The target is a DUF2218 domain-containing protein from Gammaproteobacteria.

Target sequence: MSEQQFTPQLNRVAQVKTPNGSKYLQRLCKHFAHRVSADWDENRGNICFAEGTCTLQADALGLQMICSADSEQELVEIVDTIDRHFIRFAKAEAPELIWQ

Starting nanobody, numbered sequentially along the chain: EVQLVESGGGLVQPGGSLRLSCAASGFNFEYARLYWVRQAPGKGLEWVSEISMLGGTTKYPQSVRGRFTISRDNAKNTLYLQMNSLRPEDTAVYYCAKSPYNRRISESDLDNAVRGQGTLVTVSS

Backbone model:
């Protein structure tokens, strides 16, 4: 199976209103850095799976997460993975999380 | 240490079926895209199938499409290949494989994939 060179990427975006955006960003990126590929600082992060990526940006108002993949089926897998881990890590605050 | 252990190979008549298994350990199976590859006698490695980390996407070359089905059980850390309507040209050592960096394996990187020792499938009358 040949590796894909370029295709238009699909994405889904979550905007989370929270004073803890940087905390959640760093915890997510730190978790995945031991399991896949990730790099981050307190304000931005990037998590890479074989199926696609999740890009994160945090500020005082909250956290934006953008999942991207070459197919809808792979995108759904990335979103599901990030969503489950975010919900677990943010259980105490339980901020609203909606993907578009 | 990454371990991949293939099993389920054997001798089968043309038109028959086999189910291969790959028991995996030493890495986060749930986050890995996984592959079956094979090596026929005197030939190079050939991709046979691939499956996404949650199993939602599978891919096959035309030579096996409709006959082979890849699947995974993340709770058991096990990868499977169901092979139906087997043909003599399917005779090969079959390996499960993963990328060392949890990224897609290209044809140019196939020899660098992490693989087990393989299981022999012989299709003969």
């Amino acid at each position: 199976m040949s590796e894909q060179q370029f295709t238009p990427q699909l994405n889904r975006v979550a905007q989370v209103k929270t004073p803890n955006g940087s905390k959640y960003l760093q915890r997510l990126c730190k978790h995945f850095a031991h399991r896949v590929s990730a790099d981050w600082d307190e304000n931005r992060g990037n998590i890479c799976f074989a199926e696609g990526t999740c890009t994160l940006q945090a500020d005082a108002l909250g956290l934006q997460m953008i999942c991207s993949a070459d197919s809808e089926q792979e995108l759904v897998e990335i979103v599901d993975t990030i969503d489950r881990h975010f919900i677990r890590f943010a259980k105490a605050e339980a901020p609203e999380l909606i993907w578009q | 240490e990454v371990q991949l252990v293939e099993s389920g190979g054997g001798l089968v008549q043309p038109g028959g079926s086999l189910r291969l298994s790959c028991a995996a350990s030493g890495f986060n199976f749930e986050y890995a895209r996984l592959y079956w590859v094979r090596q026929a006698p005197g030939k190079g490695l050939e991709w046979v199938s691939e499956i996404s980390m949650l199993g939602g996407t599978t891919k096959y070359p035309q030579s096996v499409r409709g006959r082979f089905t890849i699947s995974r059980d993340n709770a058991k850390n096990t990868l499977y290949l169901q092979m139906n309507s087997l043909r003599p040209e399917d005779t090969a050592v079959y390996y499960c494989a993963k990328s060392p960096y949890n990224r897609r394996i290209s044809e140019s990187d196939l020899d660098n994939a992490v693989r087990g020792q393989g299981t022999l499938v012989t299709v003969s009358s």

All structures and binding effects come from computation, not from experiment.

## Mutant 1: R33Y

Predicted binding for the R33Y mutant is far weaker than for the starting design. In CDR1, binder R33 lies against target A50 and forms salt bridges with target E51 and E74. With tyrosine, the complex cannot be modelled reliably, probably because a neutral ring is a poor partner for this acidic patch.

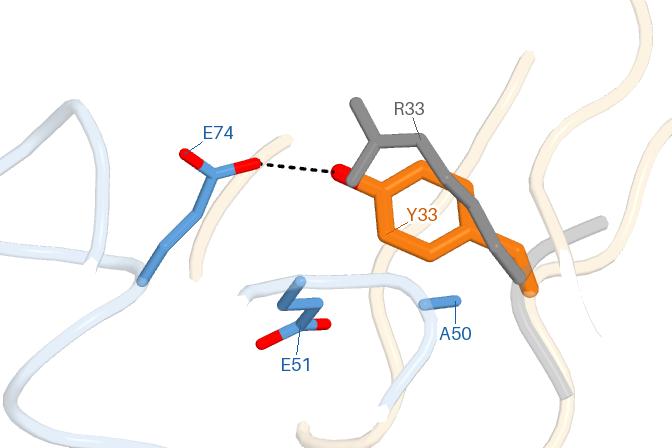
R33Y beside target A50, E51 and E74, with the old side chain gray, the new one orange and target residues blue. In every panel, a dashed line is a polar contact in that particular model; the description keeps to bonds found in a majority of the models.

## Mutant 2: N28S

All told, the N28S mutant is predicted to bind more strongly than the starting design. Asparagine and serine both rest against target R35 from this CDR1 position, so the contacts do not explain the gain. This mutant becomes the current lead.

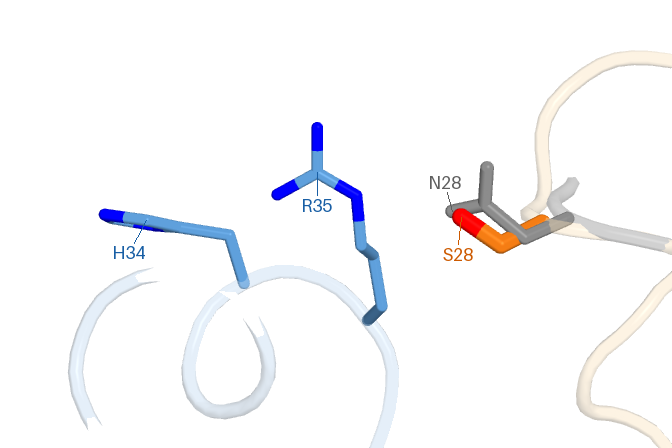
N28S beside target H34 and R35.

## Mutant 3: Y31W/R33W

Computed binding for Y31W/R33W is much weaker than for the current lead. Binder Y31, in CDR1, hydrogen-bonds to target H31 and H85 and nestles among F32, R35, V36, T81 and H85. The mutant has no dependable placement. Tryptophan may crowd that site, and at position 33 it removes the positive charge, but the effects cannot be separated.

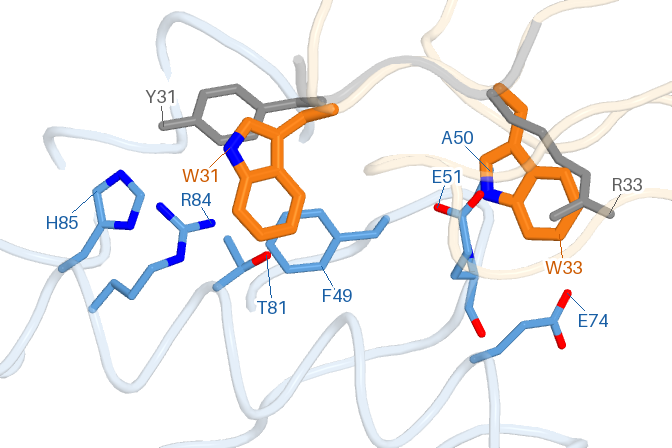
Y31W/R33W laid onto the earlier design's pose, with target E51, E74, T81 and H85.

## Mutant 4: R33Y/M53K

With R33Y/M53K, the binder's predicted hold is far looser than the current lead's. Binder M53, in CDR2, contacts target F49, E51, E77 and I78, with a backbone hydrogen bond to E51. No convincing complex emerges after the swaps. Because R33Y is already damaging alone, this says little about the lysine.

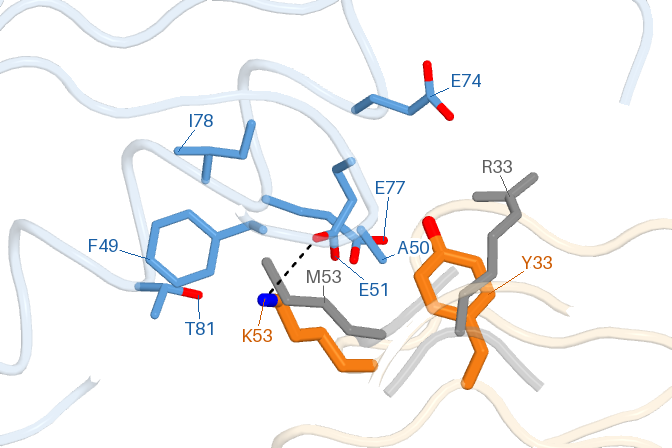
R33Y/M53K with target F49, E51, E74, E77 and I78.

## Mutant 5: L54K/R104N

Modelled binding strength for L54K/R104N falls far below that of the current lead. Binder L54 (CDR2) lies against target E77 and D80, its backbone hydrogen-bonded to E77. Binder R104 (CDR3) forms a salt bridge with target E74 and hydrogen-bonds to the A50 backbone. The mutant cannot be positioned with confidence. Losing the salt bridge may contribute, although neither swap is tested alone.

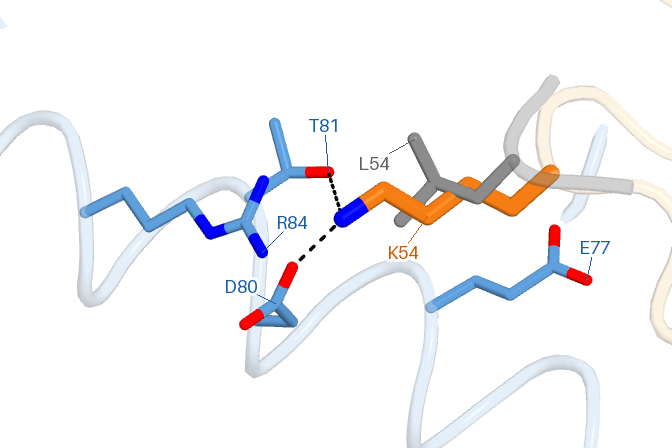
L54K with target E77, D80, T81 and R84.

## Mutant 6: M53R

Overall, M53R is expected to bind much more weakly than the current lead. Methionine's fit against target F49 and I78 gives way to an uncertain binding mode. Despite the nearby glutamates, this site appears to prefer a nonpolar side chain to a long, charged one.

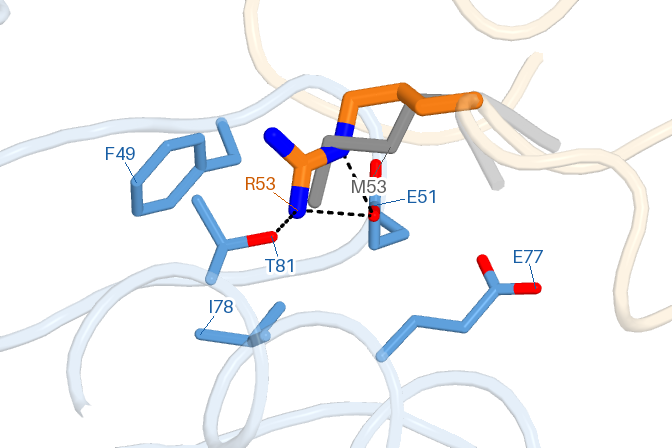
M53R among target F49, E51, E77, I78 and T81.

## Mutant 7: Y31E

For Y31E, the computation gives far weaker binding than for the current lead. Glutamate keeps only the contact with target F32, losing the hydrogen bonds to H31 and H85 and the rest of tyrosine's packing. It probably cannot cover the surface that the ring does. A new contact between binder T57 and target Q73 does not compensate.

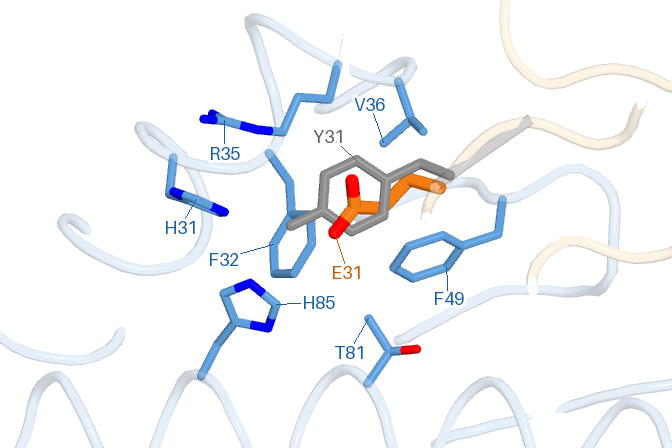
Y31E with target H31, F32, R35, V36, T81 and H85.

## Mutant 8: R104H

The R104H swap loosens the predicted hold relative to the current lead. Histidine only grazes target A50, and both the E74 salt bridge and the hydrogen bond to the A50 backbone disappear. Being shorter and mostly uncharged, it likely lacks the reach and charge to engage E74.

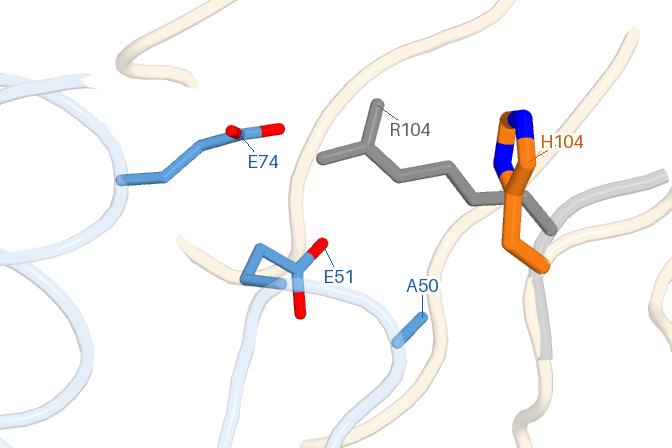
R104H near target A50, E51 and E74.

## Mutant 9: S52D

Predicted affinity for S52D is much lower than for the current lead. Binder S52, in CDR2, touches target E51 and hydrogen-bonds to E77. The mutant yields no trustworthy arrangement, plausibly because aspartate brings negative charge close to these glutamates.

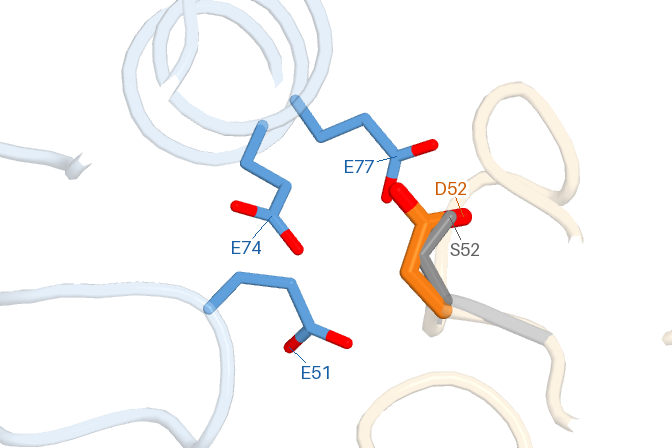
S52D laid onto the earlier design's pose, with target E51, E74 and E77.

## Mutant 10: R104Y

On balance, R104Y is modelled to bind more weakly than the current lead. Tyrosine merely brushes target A50, losing arginine's hydrogen bond and its salt bridge to E74. Binder Y31 also loses contact with target V36. As with histidine, a ring seems no substitute for a flexible, positive side chain.

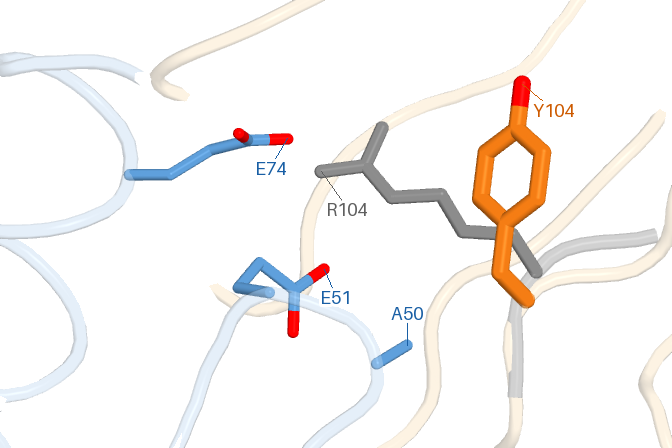
R104Y near target A50, E51 and E74.

## Mutant 11: R103T/I105L

Computed binding for R103T/I105L is tighter than for the current lead. Both before and after these CDR3 swaps, position 103 scarcely meets target A50 and position 105 has no persistent target contact. Binder R104 gains packing against target A50, while binder Y31 loses it against target V36. An indirect adjustment of the loop is possible, but neither swap can be credited alone. Both join N28S in the current lead.

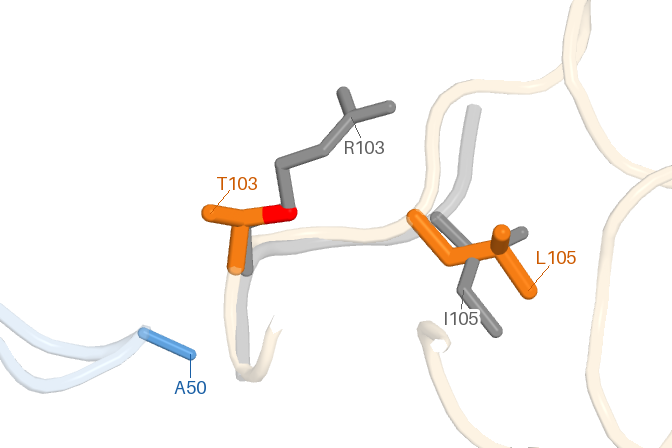
R103T/I105L with target A50.

## Mutant 12: R33Y

Introduced into the current lead, R33Y makes the predicted hold far looser. This time the tyrosine can be placed, lying against target A50 and E51 and hydrogen-bonding to E74, but the salt bridges are gone. Binder S52 loses contact with target E51, and binder M53 loses its hydrogen bond to E51 and its packing against E77. Binder G55 gains a backbone hydrogen bond to target E77. Hydrogen bonds apparently cannot replace arginine's charge pairing.

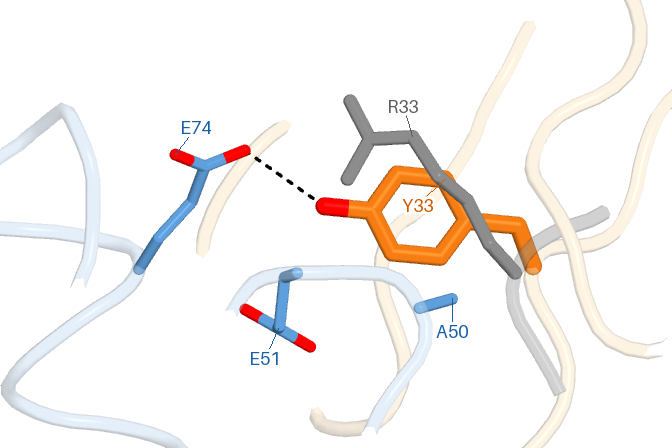
R33Y with target A50, E51 and E74.

## Mutant 13: K59F

Modelled binding strength for K59F is far below that of the current lead. Binder K59, in CDR2, has no lasting target contact, and phenylalanine only skims target E74. However, binder L54 loses contact with target D80, and binder R104 loses its packing and hydrogen bond with target A50. The damage therefore looks indirect.

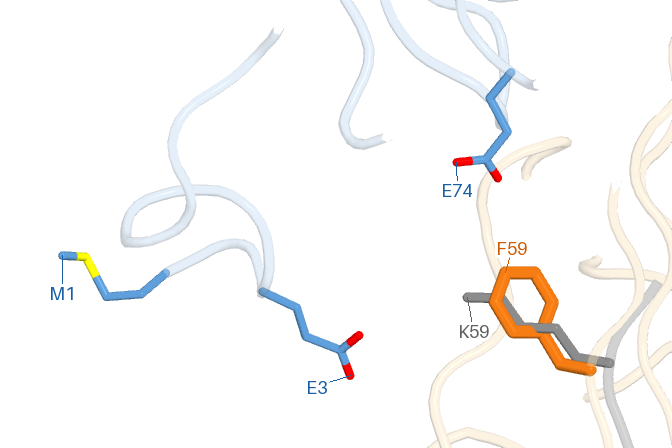
K59F with target M1, E3 and E74.

## Mutant 14: R104K

All told, R104K is predicted to bind more strongly than the current lead. Lysine gives up the hydrogen bond to the target A50 backbone, but keeps the E74 salt bridge and A50 packing and adds contact with target S2. Binder Y31 regains target V36, and binder N102 gains a backbone-to-backbone hydrogen bond with target A50. A slimmer positive group may let CDR3 settle better. The swap is carried forward.

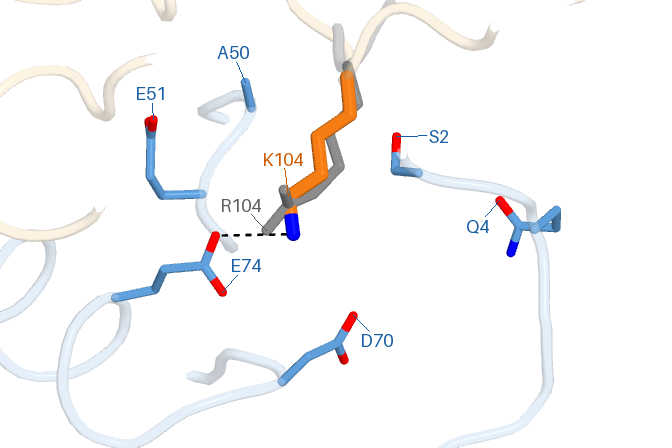
R104K with target S2, A50, E51 and E74.

## Mutant 15: S28G

For S28G, computed binding is about level with the current lead. Glycine retains only a glancing contact with target R35, suggesting that serine's packing there contributes little. Serine is retained.

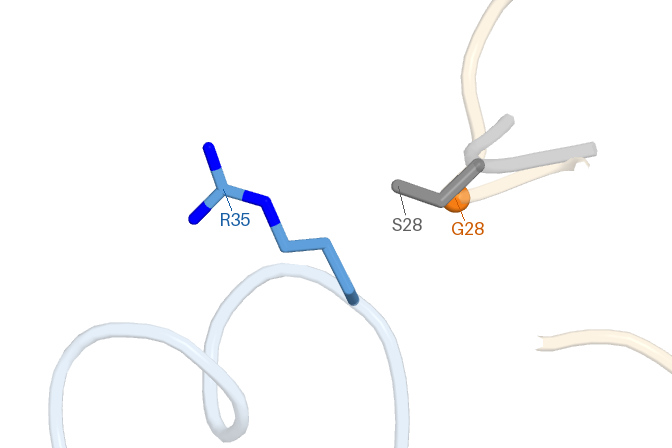
S28G beside target R35.

## Mutant 16: E50F/S52G

With E50F/S52G, the expected hold is much looser than the current lead's. Binder E50, in CDR2, only lightly touches target M1 and S2, whereas binder S52 hydrogen-bonds to target E77. No reliable complex is obtained for the mutant. Added bulk at position 50, the missing hydroxyl at 52, or both could be responsible.

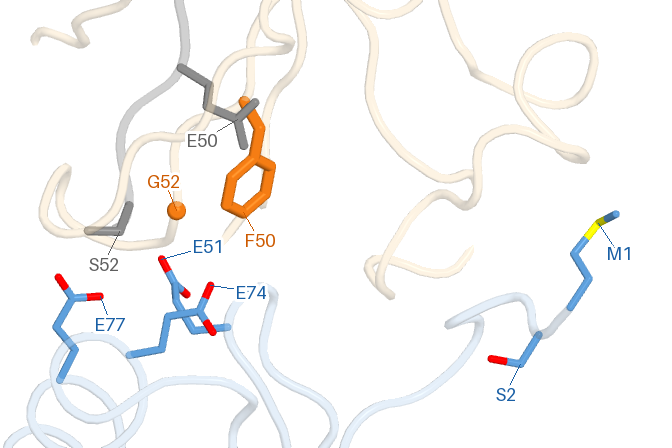
E50F/S52G with target M1, S2, E51, E74 and E77.

## Final design

The best design is N28S/R103T/R104K/I105L. It is predicted to bind far more strongly than the starting nanobody, and its interface is modelled with confidence.

Final sequence: EVQLVESGGGLVQPGGSLRLSCAASGFSFEYARLYWVRQAPGKGLEWVSEISMLGGTTKYPQSVRGRFTISRDNAKNTLYLQMNSLRPEDTAVYYCAKSPYNTKLSESDLDNAVRGQGTLVTVSS

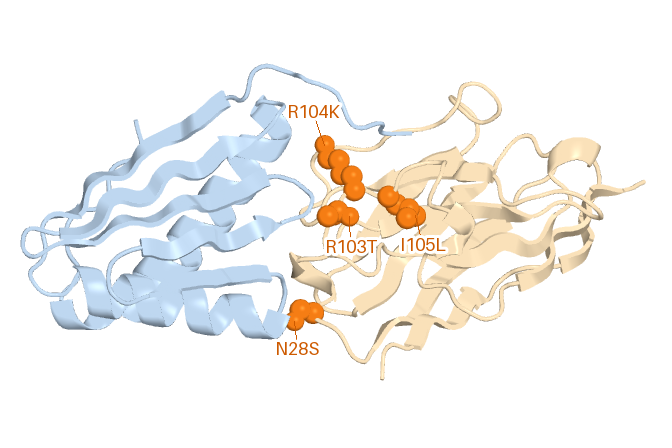
The final complex, with the target pale blue, the binder pale orange and side chains that differ from the start as orange spheres.

## What the target wants

The predictions favor positive charge at binder positions 33 and 104: arginine at 33 to pair with target E51 and E74, and lysine, ahead of arginine, at 104 to pair with E74. They favor tyrosine at 31, which combines broad packing with hydrogen bonds to target H31 and H85. In CDR2, they favor nonpolar methionine at 53 against target F49 and I78, and small, neutral serine at 52, which joins the backbones of binder L54 and G56 in hydrogen bonding to target E77.

The margins are more adaptable. Serine or glycine serves at binder position 28, and T103 with L105 helps as a pair. In the final model, binder W47, L105, E107 and L110 gather around target M1, and the L105 backbone hydrogen-bonds to target S2.

The predictions argue against aromatic replacements at 33 or 104, acidic residues at 31 or 52, and positive charge at 53 despite its acidic surroundings. They also disfavor phenylalanine at 59, so a position without steady target contact is not necessarily free to change.